# Substitutions in a helical minibinder against an HMA domain-containing protein

Target, an HMA domain-containing protein from Eubacteriales (possibly one domain of it): MAGRTVKNRIEIGEKEVTALKNNPEIKNHQNITKTFKIGGLPGGQHDKEEIETYLSQINGVDKVVVNLEDSTVSVDFDPGAIHTDYLRGTLRSLGHDILG

Starting binder, 80 residues: SSKDEEELELILEKIIKLQNKINDLYLAIAQLKNGAEGGKLDPETEERIRIYEKYIKKFEKELKKLFKRERKVVKKLKAN

This is the structural model for those sequences.
């Protein structure tokens, strides 16, 4: 469960993102919120916990809220560190269809 | 068991590296599109984006497999 820690995940991601972005003119660090509509969360609370755990550990993500009632995932993140399509891709890789 | 714990650590390390590559590719594509002022991309830039998208698809398929493996190993560890 707690084997190798993921504490370095943030540091590695920041280094690689910084090298690719390399744009000193962009200093805006305000987060944006994106809400993704999911086709279904068949695992219920288990899917919610898994999504919140994996997305919250991504460098640049401040908050993740999964709403089981309307099948949505809301992510509050730094758009300079994280692209929205990466979040969609991660959700798909976890097994979730994105409707919008 | 210690073998299962070691396997989990290896899987998590691979997941982190792959996630970083995927995000970096998405950010690179976004920068290429933003550099095309006025929304028009030249053919060389469009081809570069297409190559990056091909790698994203490959890496996302691998990531999906790693998530499945992680779930199996976690289930083994909890059953013990």
């Amino acid at each position: 469960m707690a084997g190798r820690t993921v504490k370095n995940r943030i540091e590695i991601g920041e280094k690689e993102v910084t090298a690719l972005k390399n744009n000193p003119e962009i200093k805006n660090h305000q987060n944006i919120t994106k809400t993704f509509k999911i086709g279904g969360l068949p695992g219920g609370q288990h899917d919610k916990e898994e999504i919140e755990t994996y997305l919250s550990q991504i460098n640049g993500v401040d908050k993740v809220v999964v709403n089981l009632e309307d099948s949505t995932v809301s992510v509050d993140f730094d758009p300079g560190a994280i692209h929205t399509d990466y979040l969609r891709g991660t959700l798909r890789s976890l097994g979730h269809d994105i409707l919008g | 068991s210690s073998k299962d714990e070691e396997e989990l650590e290896l899987i998590l390390e691979k997941i982190i590296k792959l996630q970083n590559k995927i995000n970096d590719l998405y950010l690179a594509i976004a920068q290429l599109k933003n550099g095309a002022e006025g929304g028009k991309l030249d053919p060389e830039t469009e081809e570069r984006i297409r190559i990056y998208e091909k790698y994203i698809k490959k890496f996302e398929k691998e990531l999906k497999k790693l998530f499945k493996r992680e779930r199996k190993v976690v289930k083994k560890l909890k059953a013990n």

The target site includes helical surfaces bearing E16, V17, L20 and K21; E50, Y54 and Q57; and D85, Y86, T90, S93 and L94. Loops contribute G13, N59 and A81 to H83. All structures and binding effects described here are computed, not measured at the bench.

Each design is made from the running best and compared with it. Substitutions always refer to the binder. The starting sequence, which is the first running best, has no reliably predicted position on the target.

## Helix 1 and the later turns of helix 2

L25I+E70D leaves predicted binding about the same. A leucine in helix 1 becomes its β-branched isomer, and an acid in helix 2 is shortened. Neither conservative change settles the binder on the target, and the starting sequence is retained.

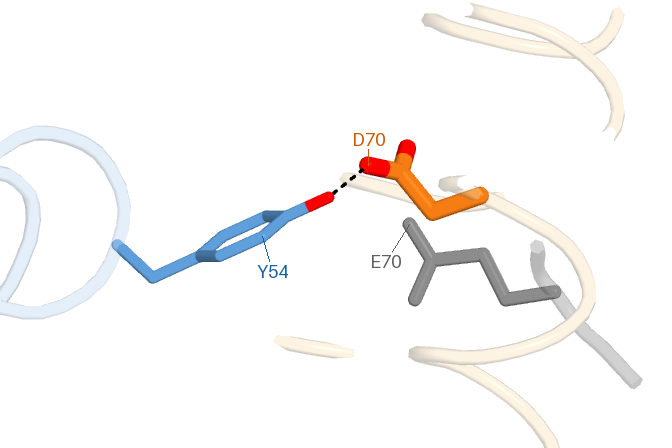
Binder E70D with target Y54; in the close-ups, old side chains are gray, new ones orange and target residues blue. Throughout, dashed lines are the polar contacts of just the one model drawn; the text counts only contacts that most of the models share.

Y26H performs on a par with the start in silico. A smaller, more polar ring replaces the helix 1 tyrosine, but placement remains uncertain and Y26 stays.

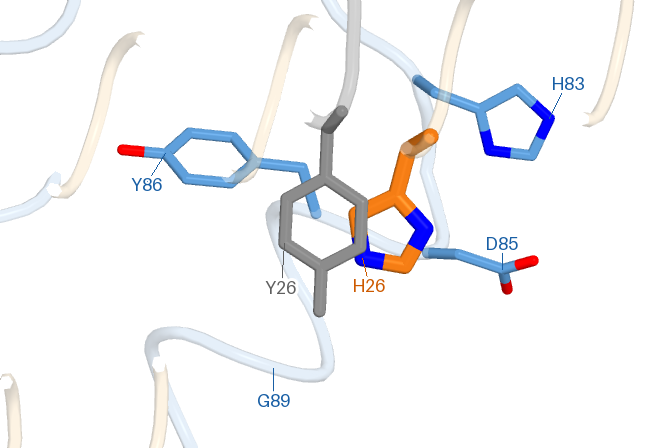
Y26H with target H83, D85, Y86 and G89.

With I15Y+I16W, predicted binding is weaker. Two adjacent helix 1 isoleucines become large aromatics. The bulk may be hard to accommodate, although there are no dependable contacts to test that idea.

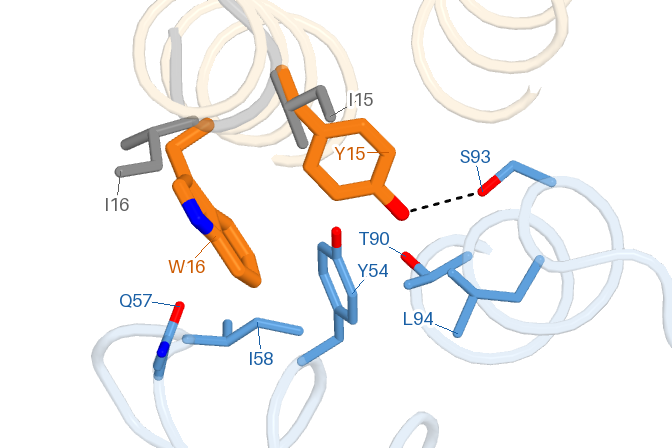
I15Y+I16W with target Y54, Q57, I58 and T90, the old binder overlaid on the new pose.

L8F+I16V+L63A makes little difference in silico. It adds a ring early in helix 1 and trims a hydrophobic side chain in each helix. No clear docking emerges, and the set is dropped.

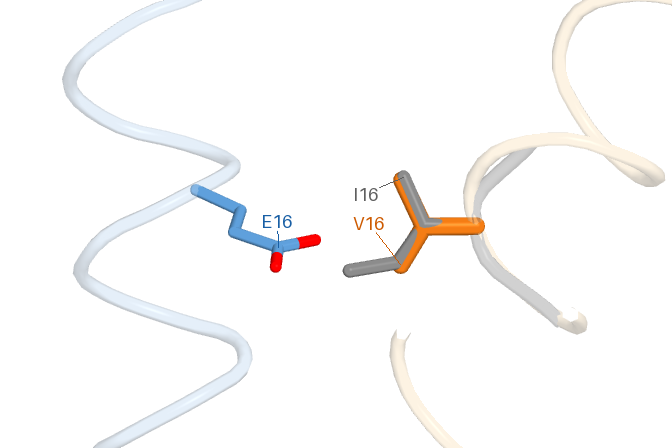
I16V with target E16, the old binder overlaid on the new pose.

Predicted binding is essentially unchanged by R71F, which exchanges a positive charge in helix 2 for an aromatic ring. With neither version reliably docked, this says little about what position 71 needs in a complex.

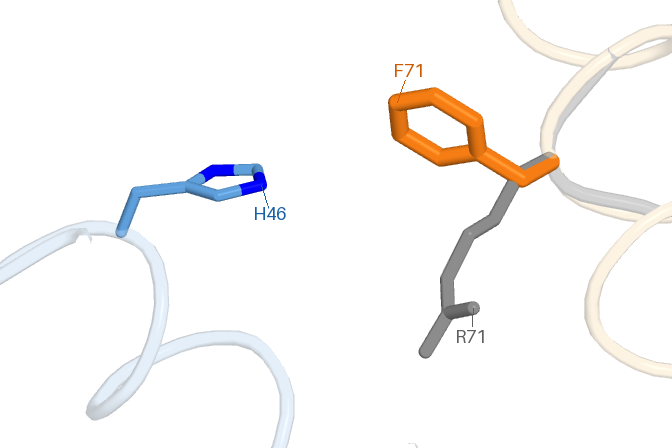
R71F with target H46, the old binder overlaid on the new pose.

## Helix 1 from position 8 to 27, with F67

E13I+I22Y+L27I underperforms the start in silico. Helix 1 loses an acid and gains an aromatic ring and a relocated β-branch. The binding mode is still unresolved, so contacts cannot identify the costly substitution.

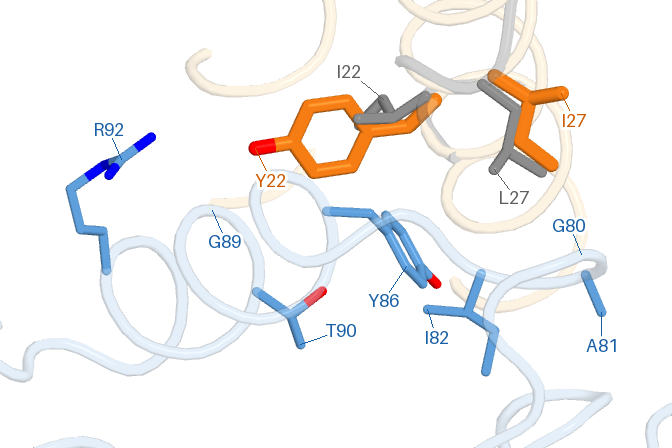
I22Y and L27I with target A81, I82, Y86 and T90, the old binder overlaid on the new pose.

Q19V+L25D gives weaker predicted binding. Valine and aspartate both favor helices less than the residues they replace, which might unsettle helix 1. Again, no trustworthy interface is available to confirm this.

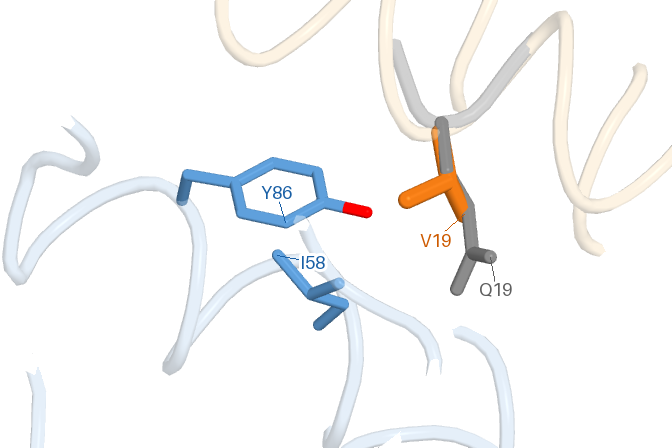
Q19V with target I58 and Y86, the old binder overlaid on the new pose.

For L8R+F67R, predicted binding is weaker than at the start. Each helix trades a hydrophobic side chain for a positive charge. The loss of nonpolar surface could matter, but the binder has no settled position in which to judge it.

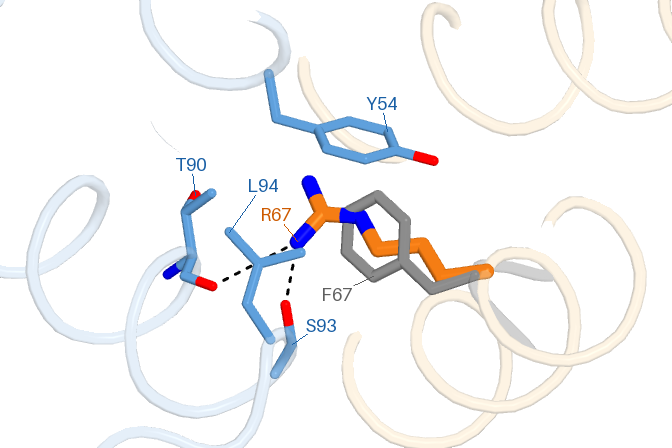
F67R with target Y54, T90, S93 and L94, the old binder overlaid on the new pose.

L8I+L12F roughly matches the start in silico. Both helix 1 positions stay hydrophobic, and reshaping them does not resolve the docking. The starting sequence remains the running best.

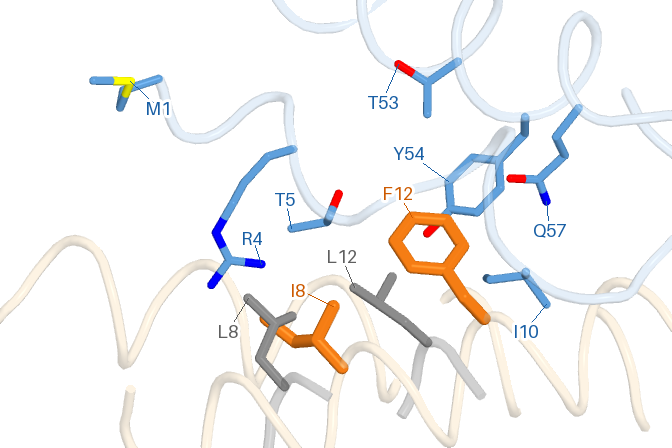
L8I+L12F with target I10, T53, Y54 and Q57.

Q19L+N23Q outperforms the start in silico and becomes the running best. The positions lie one turn apart on helix 1, and the binder now docks with confidence. L19 packs against target Y86 and T90 and forms a backbone hydrogen bond with Y86. Q23 also rests on Y86 and hydrogen-bonds to the backbone of target N59 and A81.

Leucine plausibly suits this partly nonpolar surface better than glutamine does, while the extra methylene at 23 may bring the amide within reach of the loops. Neither substitution is tested alone, so the credit belongs to the pair.

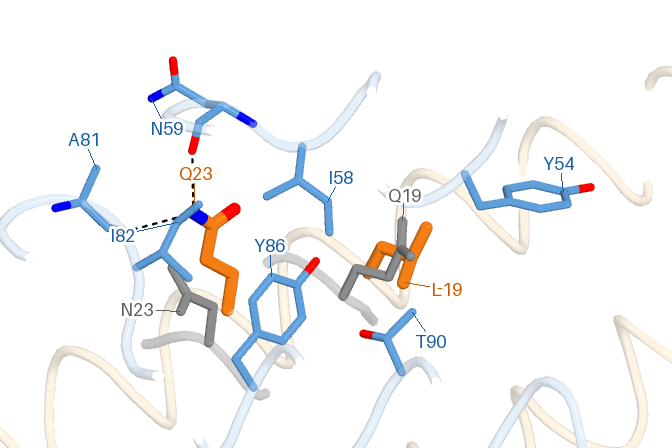
Q19L+N23Q with target N59, A81, Y86 and T90.

L27A weakens predicted binding relative to this new running best. One turn beyond Q23, L27 lies against target A81 and I82. With alanine, the docking becomes uncertain again, suggesting that a methyl group is too small to cover this hydrophobic loop patch. L27 is kept.

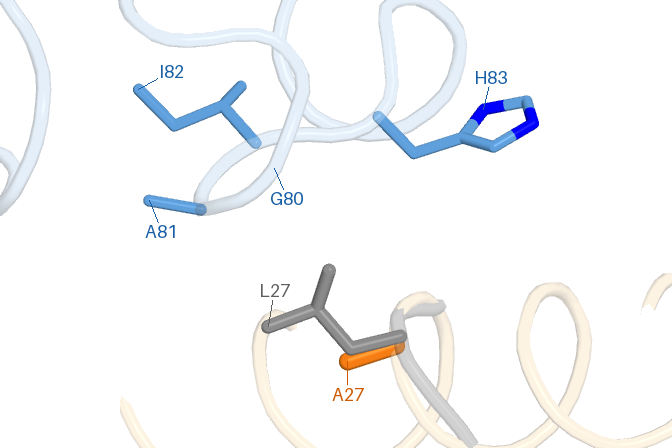
L27A with target G80, A81, I82 and H83, the variant overlaid on the earlier pose.

## Helix 2 and positions 23 to 27

Predicted binding is stronger with K64S+K65A, and both substitutions are carried forward. In helix 2, S64 touches target S93 just as K64 does, while position 65 has no persistent target contact in either form. Removing two flexible, positively charged side chains may help, but the contacts do not explain the gain.

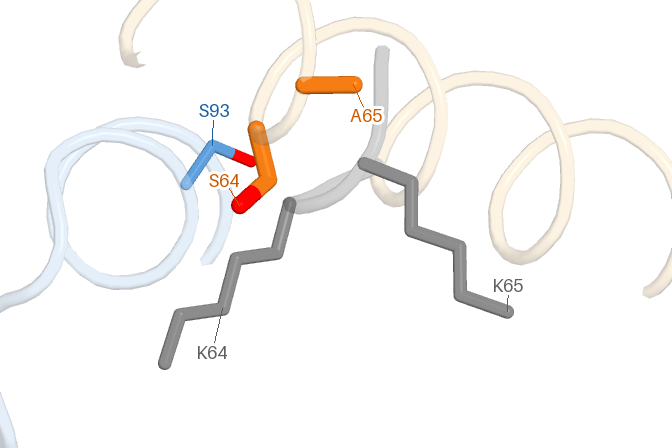
K64S+K65A with target S93.

L27V+R71A underperforms the running best by a wide margin in silico. Before the change, L27 contacts target A81, while R71 forms a salt bridge with target E50 and a hydrogen bond to the L94 backbone. Afterward, no reliable pose remains. Alanine can make neither of arginine's side-chain interactions, and valine has less reach than leucine. Either loss could contribute, so both original residues stay.

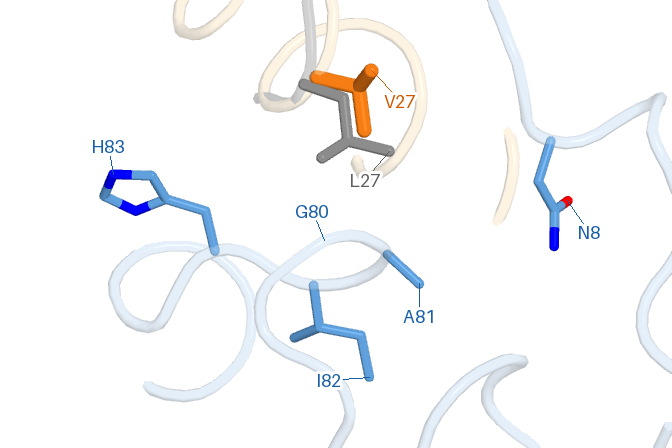
L27V with target A81, I82 and H83, the variant overlaid on the earlier pose.

Q23V+Y26K makes predicted binding much weaker. In the running best, Q23 links the backbones of target N59 and A81, Y26 lies against target D85, and both pack on Y86. The variant loses its defined placement. Valine has no amide and lysine no ring, so the pair probably strips away both hydrogen bonding and packing around Y86.

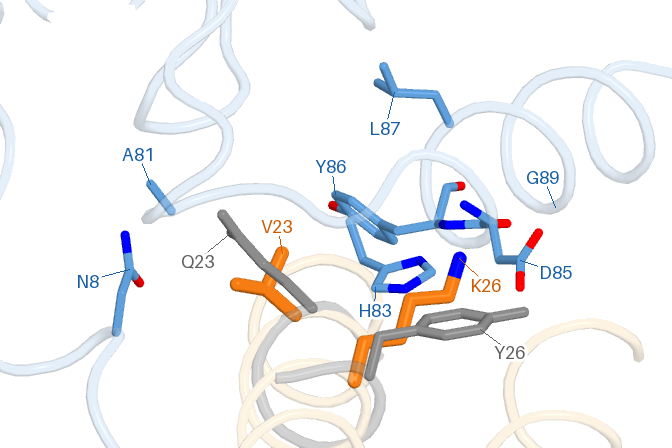
Q23V+Y26K with target A81, H83, D85 and Y86, the variant overlaid on the earlier pose.

With L63T+E70I, predicted binding is far weaker. L63 contacts target S93 in the running best, and E70 sits close to the like charge of target E50. Removing that acid might be expected to relieve repulsion, yet the docking becomes unreliable. Two β-branched residues may disturb helix 2, or leucine's packing may be missed. The causes cannot be separated, and the pair is discarded.

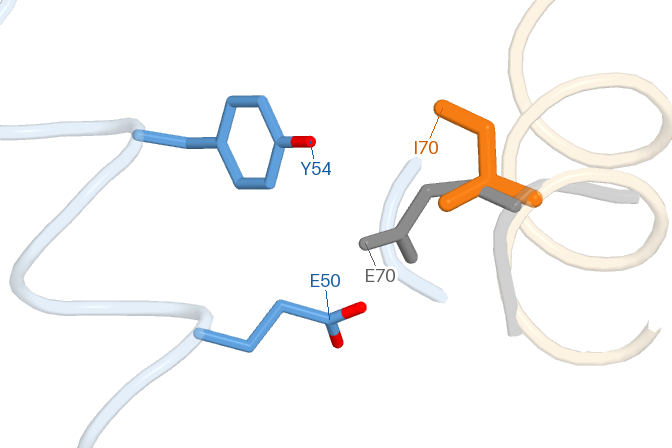
E70I with target E50 and Y54.

## The first half of helix 1, with position 59

I16M+I22T+F59Y outperforms the running best in silico and replaces it. M16 only grazes target Q57, as I16 does, and the smaller, more polar T22 keeps the contact with target Y86. In helix 2, neither F59 nor Y59 engages the target consistently. The pose shifts, and L19 loses its packing on Y86 while L63 leaves S93. These contacts offer no clear explanation for the improvement, which belongs to the three substitutions together.

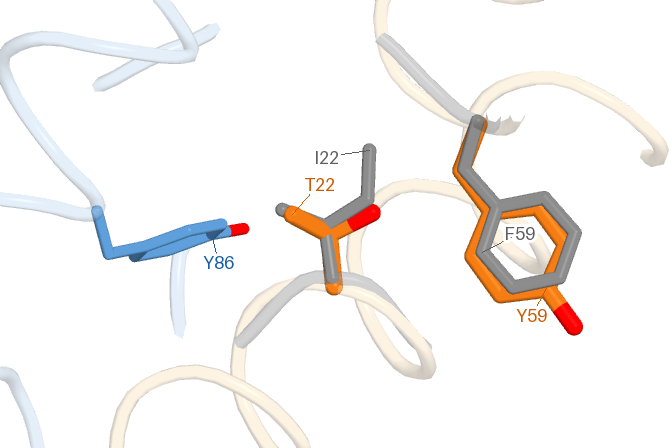
I22T and F59Y with target Y86, the old binder overlaid on the new pose.

L8E gives much stronger predicted binding and becomes the running best. Neither leucine nor glutamate at this early helix 1 position makes a lasting target contact. The pose shifts, however, and contacts appear elsewhere: binder Q31 packs against target L20, R48 forms a salt bridge with target E16, and Y52 meets target G13.

The effect therefore appears indirect. Phenylalanine, isoleucine and arginine at position 8 brought no gain, but all accompanied other substitutions in an undocked binder. An acid here may favor the new orientation, though the contacts do not show how.

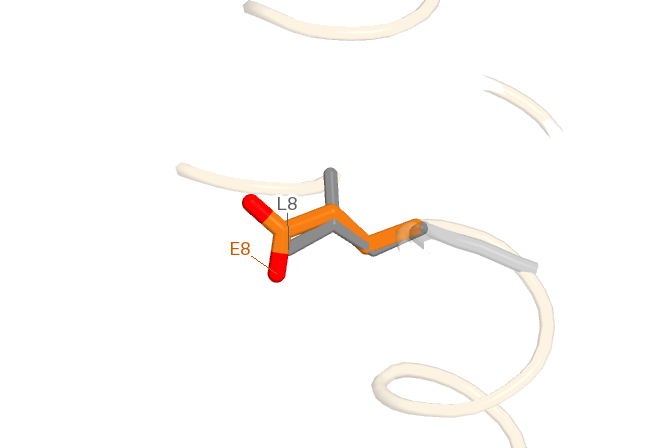
L8E, with the old binder overlaid on the new pose and no target residue close enough to draw.

## The assembled interface

The best design overall carries L8E+I16M+Q19L+I22T+N23Q+F59Y+K64S+K65A. It has a confidently predicted interface and far outperforms the start in silico.

Final binder: SSKDEEEEELILEKIMKLLNKTQDLYLAIAQLKNGAEGGKLDPETEERIRIYEKYIKKYEKELSALFKRERKVVKKLKAN

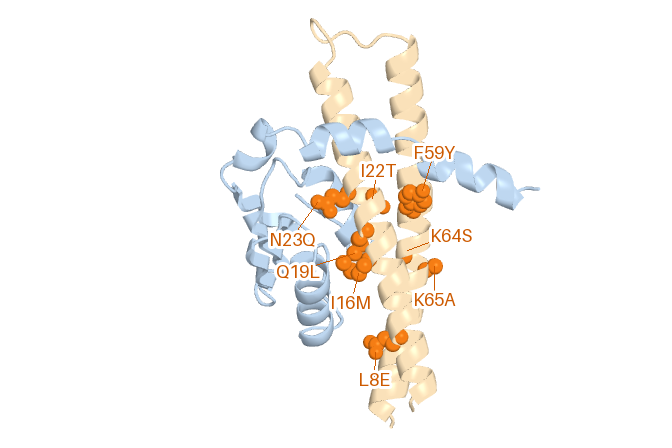
The final complex, with the target pale blue, the binder pale orange and side chains that differ from the start as orange spheres.

The predictions favor a helix 1 face fitted around target Y86 and the neighboring loops. This means leucine at binder position 19 against T90, a long amide at 23 reaching the N59 and A81 backbones, and tyrosine at 26 against D85 and Y86, with threonine sufficient at 22. Leucine at 27, covering A81 and I82, has the most direct support, since shortening it to alanine alone weakens predicted binding.

On one flank, the model places hydrophobic binder residues L12, I15 and F67 against target Y54, with F67 also touching S93 and L94. Binder R71 supplies a long, positive side chain for E50 and the L94 backbone, while E60 and the small S64 meet S93. On the other flank, binder D24 and R48 pair with target K21 and E16, and A28 and Q31 pack on V17 and L20. These last contacts are not probed by substitution.

Away from direct contact, the predictions favor glutamate at 8, along with alanine at 65 and tyrosine at 59 in the combinations tried. They disfavor shrinking L27, removing the Q23 amide together with the Y26 ring, and losing R71 alongside L27. Paired large aromatics at 15 and 16 and paired β-branched residues at 63 and 70 also fare poorly in silico.